The binder covers a mostly helical patch on the ATPase subunit of the glycine betaine/L-proline ABC transporter from Enterobacteriaceae. Leucine, alanine and tyrosine side chains give this surface its greasy character, and charged groups of both signs lie around them. The binder is a 92-residue minibinder that meets the patch with its second and third helices. No binding has been measured, so every structure and outcome described here is a computed prediction.

Target sequence: MQAGDVTDQQPTITVQRSTPLQEAFATMDDNDMRSVTVVDEDGKPLGFVKRREARGATGRCEEMLHTFKVTGKAEENLRVVLSKLYEHNTVWMPIVDEEGRYSGEISQDYIADYLSSGRTRRRLNP

Starting binder sequence: SRAEVRRLAREARAVLKELLAAAENFSPEDRRLLKKMVNFFGSGAGSPSQYAHALTVILDLVESGELSERDRRRFLREFDRIEREVRRELRQ

The two are predicted to dock like this:
């Protein structure tokens, strides 16, 4: 199973580097997101903004960027994704396509929940 | 408690090192993942939820990996117990 198989099932919500922080906050609030990925004109990820920090803030998203510790590729299998997450001591990372465009994100808890659902079914029907 | 979670993480690391030694026929990717996980449990930096998630991944590797049936039963039993205890600590 590849990272892209996971991210294809997710809505992709991003903001632009020039998006006002108040608008980014509204986007995160409307979609119950703790953070939102900031992309350039080509859809490539520049970083992310946190909802808490965008609340009541002035300026553009590019002025409050957090950088990603690591990124994954859509063609990478989940074992590689997990190895990257553990190696970089992070709980989530963005996934990019072959052109470097943001395609979504993957987290440790998502993968664990996915595996638990399959393991639970297997354990009930050994 | 945080002390109990740290004890469980140390126990998990010890069993995980035994699993890695028994995983001679696992894929190179799975062996690399196991090595990263040994370091993760040894770092002391993980949260209880991160340990629970990691133990779920370990259980999947034990079920899917090439092991003797004796080793598989033993490691499933050990890691399943530790995961349950970590998750119990999460509720407290």
């Amino acid at each position: 199973m590849q990272a892209g198989d996971v991210t294809d099932q997710q809505p992709t919500i991003t903001v632009q580097r020039s998006t006002p922080l108040q608008e980014a906050f509204a986007t995160m609030d409307d979609n119950d997101m703790r953070s939102v990925t900031v992309v350039d004109e080509d859809g490539k990820p520049l970083g992310f903004v946190k909802r808490r920090e965008a609340r009541g803030a002035t300026g553009r998203c590019e002025e409050m960027l957090h950088t990603f510790k690591v990124t994954g590729k859509a063609e990478e299998n989940l074992r590689v994704v997990l190895s990257k997450l553990y190696e970089h001591n992070t709980v989530w990372m963005p996934i990019v396509d072959e052109e470097g465009r943001y395609s979504g994100e993957i987290s440790q808890d998502y993968i664990a929940d996915y595996l638990s659902s399959g393991r639970t079914r297997r354990r009930l029907n050994p | 408690s945080r002390a109990e979670v740290r004890r469980l993480a140390r126990e998990a690391r010890a069993v995980l090192k035994e699993l890695l030694a028994a995983a001679e026929n696992f894929s190179p990717e799975d062996r690399r993942l196991l090595k990263k996980m040994v370091n993760f449990f040894g770092s002391g930096a993980g949260s209880p939820s991160q340990y629970a998630h990691a133990l779920t991944v370990i259980l999947d590797l034990v079920e899917s990996g090439e092991l003797s049936e004796r080793d598989r039963r033993r490691f499933l039993r050990e890691f399943d117990r530790i995961e349950r205890e970590v998750r119990r600590e999460l509720r407290q």

In the starting model, the binder's second helix lays L33, M37 and F40 against target Y86, with L33 also reaching target L82. Binder D30 forms a salt bridge with target R79, and binder K36 forms one with target E87. Along the third helix, binder Q50 meets target V91, H53 meets target D109 and A112, A54 meets target Y86, T56 meets target A112, and V57 meets target L82. Binder D60 pairs with target R79 and touches target L115, while binder L61 rests against the same arginine.

Each trial makes one or more replacements in the working design, meaning the best binder so far, and is judged against it.

Trial 1 combines E29R, in the second helix, with L59Y, in the third. Scoring the pair suggests much poorer binding to the target. Both original residues are peripheral, with E29 grazing target V80 and L59 grazing target R119, yet the variant cannot be placed reliably on the target. An arginine at 29 may be repelled by nearby target R79, but this trial cannot separate the two replacements. The starting design stays.

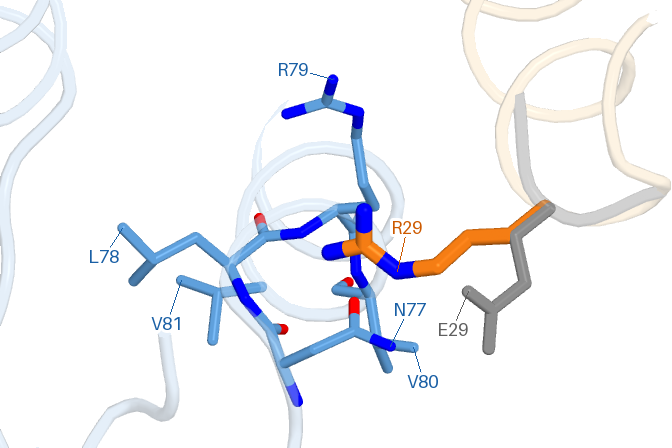
E29R overlaid on the earlier design's pose near target R79 and V80, with the old side chain gray, the new one orange and target residues blue. Each close-up shows one of several predicted models, with close polar atoms joined by dashes; the text goes by what most predictions agree on, which may be fewer bonds.

Trial 2 makes A54R in the third helix. Bearing this replacement, the binder is predicted to bind far less strongly. The alanine's methyl group sits against target Y86, and with arginine there the model finds no dependable arrangement of the complex. A long, charged side chain probably has no room where a methyl fits, so the alanine is retained.

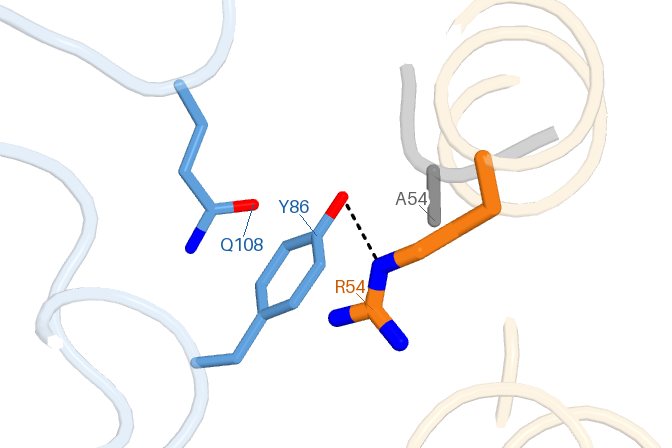
A54R with target Y86 and Q108.

Trial 3 pairs A54W with L59Y. The computed effect on binding is strongly negative, and neither is kept. The way the binder docks becomes uncertain, leaving no new contacts to compare with those of A54 on target Y86 and L59 near target R119. Tryptophan is hydrophobic but very bulky, so crowding at 54 would explain both this result and the arginine's, although L59Y may contribute.

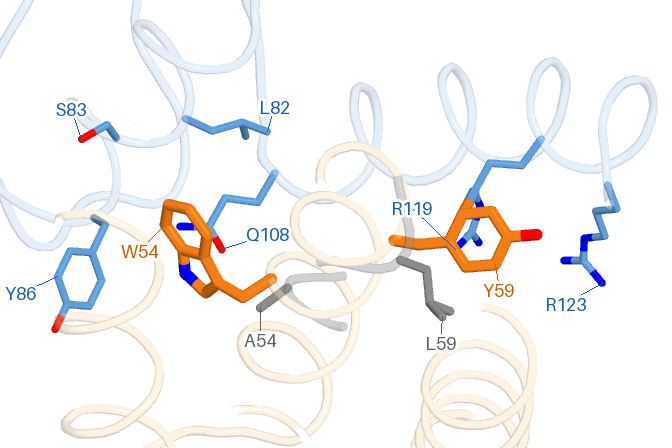
A54W and L59Y with target residues including L82, Y86 and R119.

Trial 4 introduces L33D and F40I, both in the second helix. The binder with these replacements is predicted to underperform the working design by a wide margin. Originally L33 covers target L82 and Y86, and F40 also leans on that tyrosine; the variant has no trustworthy placement. Burying an aspartate against nonpolar groups is costly, and a branched isoleucine cannot reproduce a flat ring. Either could be responsible, and both are dropped.

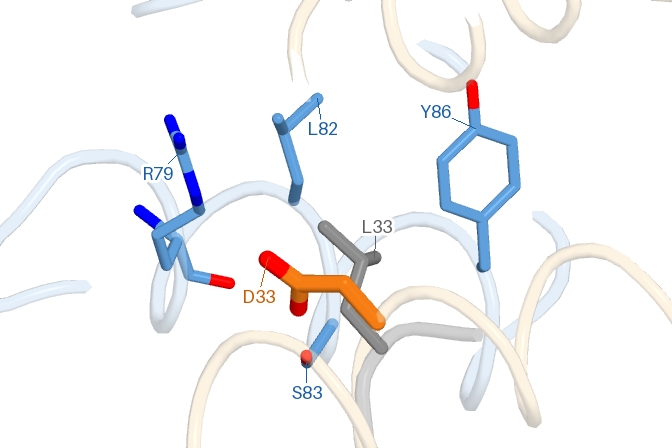
L33D overlaid on the earlier pose, with target R79, L82, S83 and Y86.

Trial 5 tests L61E in the third helix. Once it is introduced, the modelled interaction weakens sharply. The leucine lies against target R79, so a glutamate might seem a natural partner, but no convincing complex emerges. Arginine has a hydrocarbon stem as well as a charged tip, and the leucine may be covering that stem or supporting the binder's own fold. L61 stays.

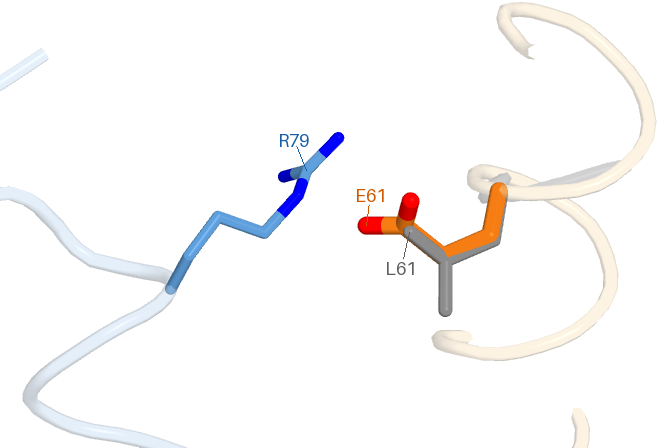
L61E overlaid on the earlier pose beside target R79.

Trial 6 joins F40Y, in the second helix, to T56V, in the third. Scoring them suggests better binding to the target. The tyrosine rests on target Y86 just as the phenylalanine did. Where threonine touched only target A112, valine also reaches target L115 and S116, and binder L33 picks up target S83. Valine has threonine's shape with a methyl in place of the hydroxyl, which plausibly suits these largely nonpolar neighbours, though this trial alone cannot assign credit. Both replacements enter the working design.

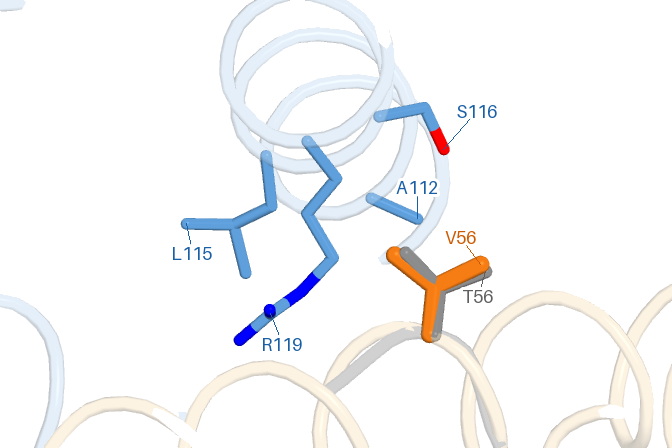
T56V with target A112, L115, S116 and R119.

Trial 7 makes H53D in the third helix. With this replacement, the binder is expected to hold the target more strongly, and it is carried forward. The aspartate touches target D109 and A112, as the histidine did, while binder V56 loses its contact with target L115. These contacts do not explain the gain, especially as two acidic groups are now neighbours. The shorter side chain may simply fit more easily.

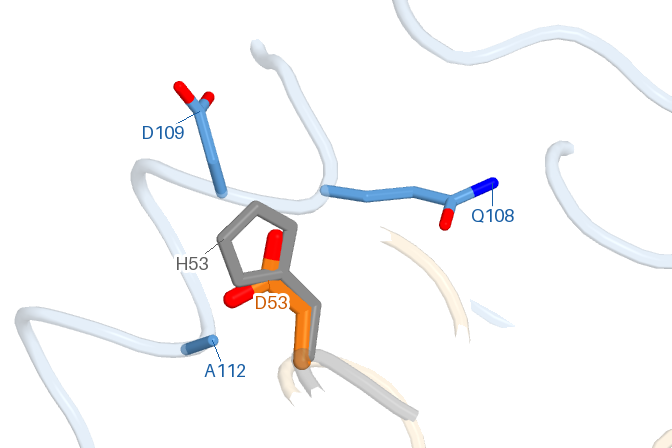
H53D with target Q108, D109 and A112.

Trial 8 makes E29T. Its predicted effect on binding is heavily negative. In the working design the glutamate only brushes target N77 and R79, yet with threonine the binder's position becomes unreliable. Both threonine and the earlier arginine remove a negative charge near target R79, so an electrostatic attraction may matter here even without close contact. E29 remains.

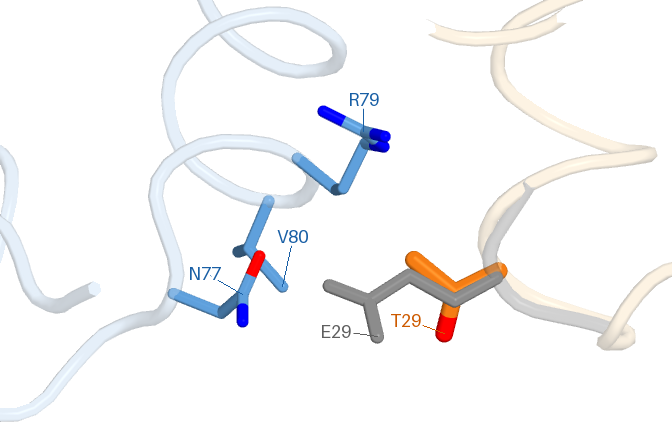
E29T overlaid on the earlier pose, with target N77, R79 and V80.

Trial 9 combines D53E and L59E in the third helix. This binder falls far short of the working design in predicted binding, and is set aside. D53 sits against target D109 and A112, and L59 skims target R119, but the variant yields no credible docking. The longer glutamate at 53 could push its charge toward target D109, or losing the leucine could unsettle the binder; the two cannot be told apart.

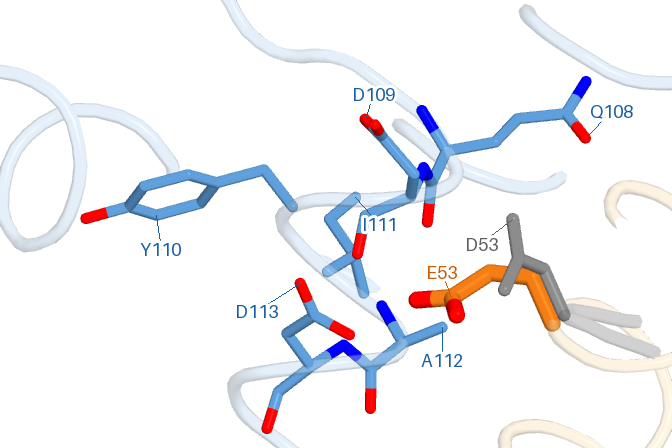
D53E overlaid on the earlier pose, with target residues including Q108, D109 and A112.

Trial 10 restores the original threonine with V56T. Once it is back, the computed interaction weakens greatly. Both side chains touch target A112, so the contacts alone do not account for the difference. The likely cause is the polar hydroxyl, which is costly to bury without a hydrogen-bonding partner. This reversal isolates position 56 and supports a real contribution from the valine, which stays.

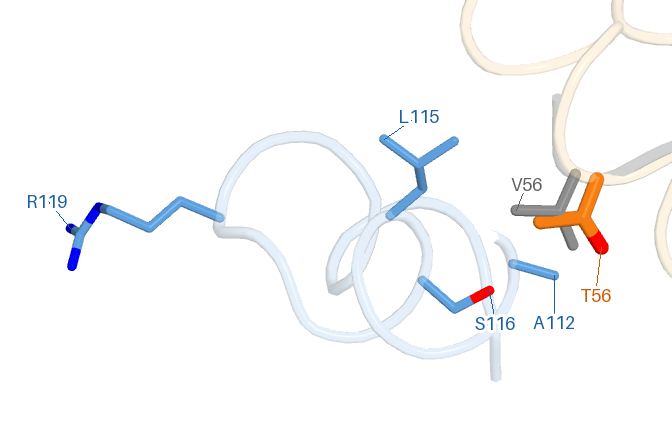
V56T with target A112, L115, S116 and R119.

Trial 11 tries V56A. Scoring it suggests far poorer binding. The valine's contact with target A112 gives way to a complex that the model cannot settle. Alanine is nonpolar but smaller, so this result and the threonine's together imply that the position needs both nonpolar character and enough volume. Valine is retained.

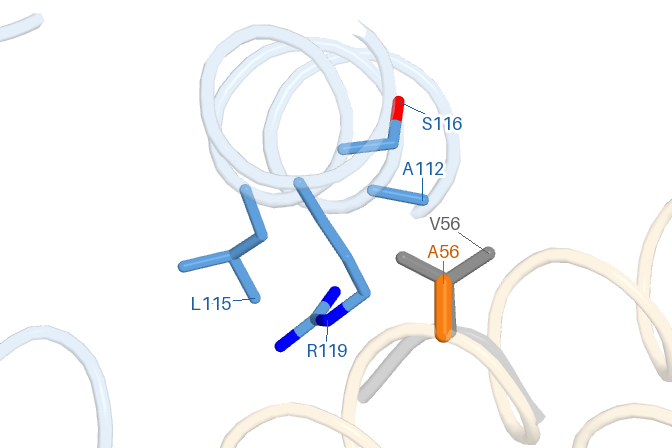
V56A overlaid on the earlier pose, with target A112, L115 and S116.

Trial 12 makes D60W in the third helix. Bearing the tryptophan, the binder is predicted to bind more strongly. The aspartate formed a salt bridge with target R79 and touched target L115; the tryptophan gives up the bridge and lies against both residues. Binder D30 and L33 now also press against target R79, while binder L61 loses touch with it. A broad indole ring can cover a leucine and the flank of an arginine together, which may be worth more than an exposed charge pair. W60 joins the working design.

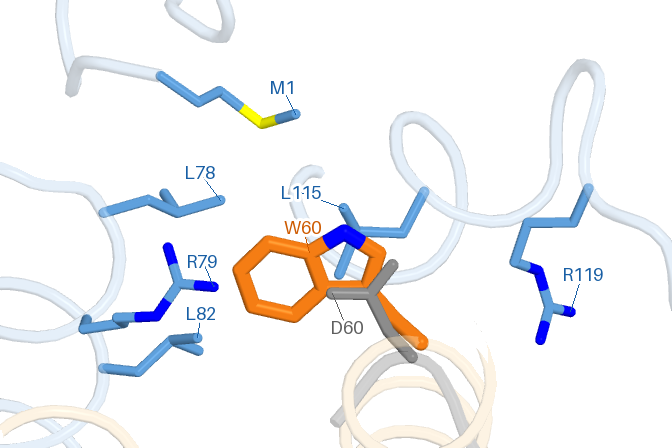
D60W with target residues including L78, R79, L82 and L115.

Trial 13 makes D30R in the second helix. The modelled effect on binding is severely negative. The aspartate lies against target R79 and forms a salt bridge with it, whereas the arginine variant has no well-defined position on the target. Reversing the charge presumably turns attraction into repulsion, at a site that has already lost its bridge from position 60. D30 is kept.

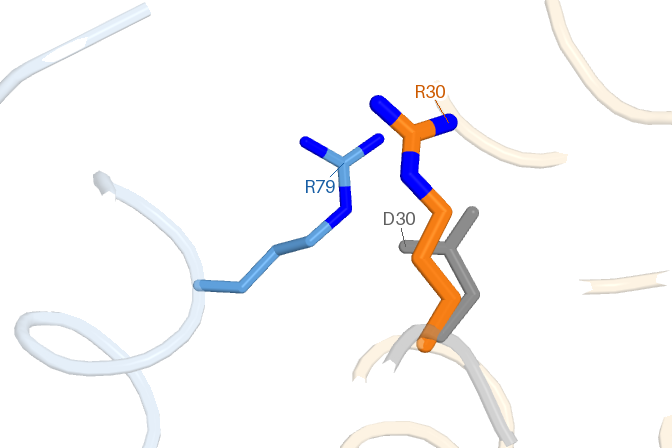
D30R overlaid on the earlier pose beside target R79.

Trial 14 tests L59Y alone. The binder with this replacement roughly matches the working design in predicted binding. The leucine hardly reaches target R119, while the tyrosine lies against target R119 and R123; elsewhere, binder Q50 loses target V91. Extra contact at the rim evidently need not bring a net gain, and L59 stays. The result also points toward E29R and A54W as the harmful partners in trials 1 and 3, although the working design has changed since then.

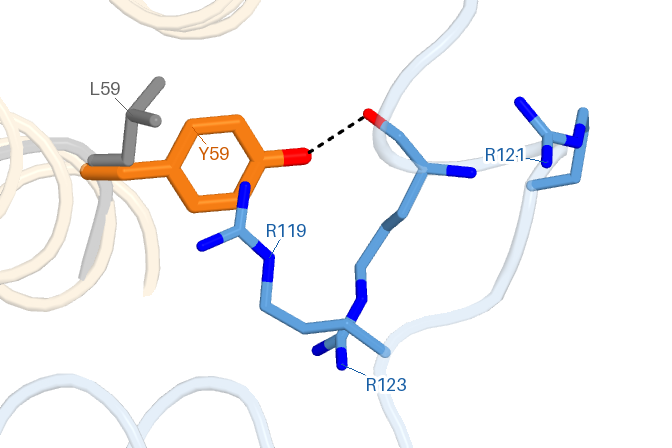
L59Y with target R119, R121 and R123.

Trial 15 combines Q50T and V57R in the third helix. Once they are introduced, the predicted interaction becomes much weaker. Q50 touches target V91 and V57 sits on target L82, but the variant cannot be docked with any certainty. Forcing a large, charged arginine against a leucine is the more obvious chemical problem, though Q50T is not tested separately. Neither is adopted.

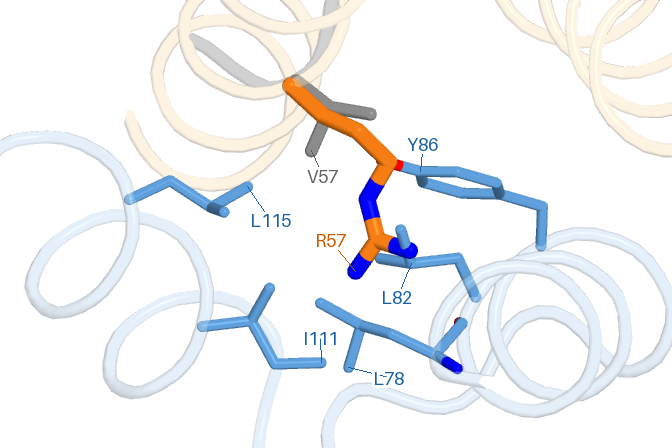
V57R overlaid on the earlier pose, with target residues including L78, L82, Y86 and L115.

Trial 16 restores phenylalanine with Y40F. Scoring it suggests essentially unchanged binding. Either ring rests on target Y86, although with phenylalanine binder L33 loses its contacts with target R79 and Y86. The hydroxyl appears dispensable, which strengthens the inference that T56V supplied the gain in trial 6. The working design keeps Y40.

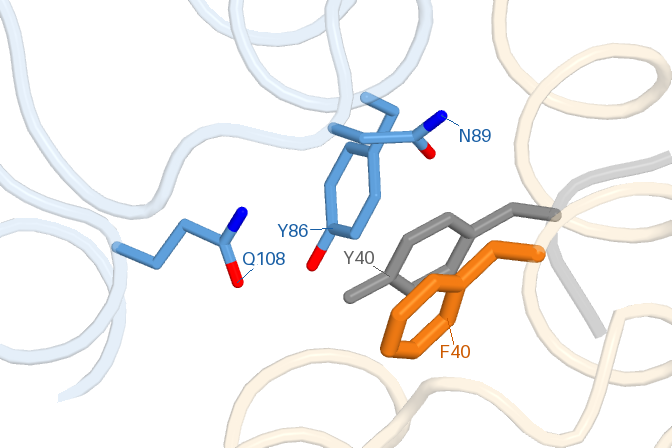
Y40F with target Y86, N89 and Q108.

Trial 17 makes K36A in the second helix. Bearing this replacement, the binder is expected to bind the target more strongly. The lysine touched target S83 and formed a salt bridge with target E87, whereas the alanine only skims target Y86 and E87. Binder R32, one helical turn away, takes over both of the lysine's contacts, and binder E29 settles against target R79. Some contacts are lost: binder L33 with target Y86, binder Q50 with target V91, and binder D53 with target Q108. Removing the lysine may make room for a better-placed arginine, and alanine also favours helix formation. K36A is kept.

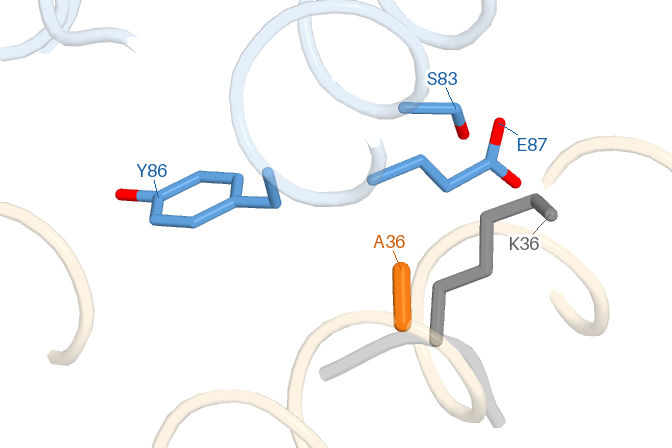
K36A with target S83, Y86 and E87.

That variant is the best design overall, carrying K36A, F40Y, H53D, T56V and D60W. It is predicted to bind far better than the starting design, and its interface is modelled with confidence.

Final binder sequence: SRAEVRRLAREARAVLKELLAAAENFSPEDRRLLKAMVNYFGSGAGSPSQYADALVVILWLVESGELSERDRRRFLREFDRIEREVRRELRQ

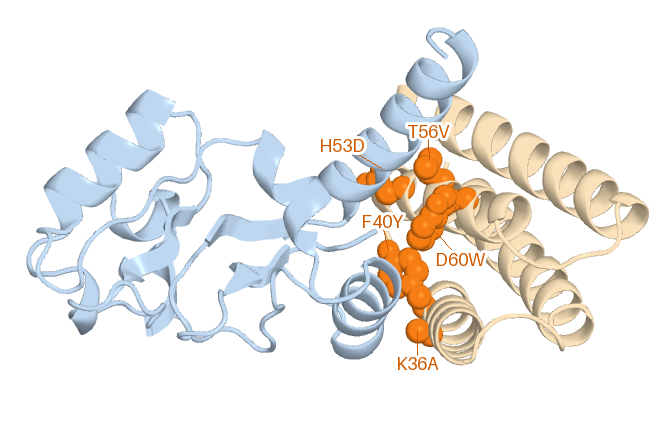
The whole final complex, with the target pale blue, the binder pale orange and the side chains that differ from the start shown as orange spheres.

For this target, the predictions favour a closely fitted nonpolar centre. Binder L33 and V57 cover target L82, while M37, an aromatic ring at 40 and a small alanine at 54 surround target Y86. Phenylalanine and tyrosine serve about equally at 40. Position 56, against target A112, prefers valine to a smaller or more polar residue, and position 60 benefits from a tryptophan spanning target L78, R79 and L115.

Around that centre, the predictions favour acidic residues at binder positions 29 and 30 beside target R79, which also forms a hydrogen bond with binder S64 in the final model. Binder R32 pairs with target E87 when position 36 is small, and binder E63 pairs with target R119, though R32, E63 and S64 are never varied. Aspartate is preferred to histidine at 53, for reasons the contacts leave open.

The changes to avoid, by these predictions, are bulk at 54, loss of the negative charge at 29 or its reversal at 30, and glutamate in place of L61. Charges at 33 and 57 are also suspect, although they appear only in paired replacements. Salt bridges need judging individually, since the binder is predicted to gain from giving up those made by D60 and K36, yet appears to depend on the one made by D30.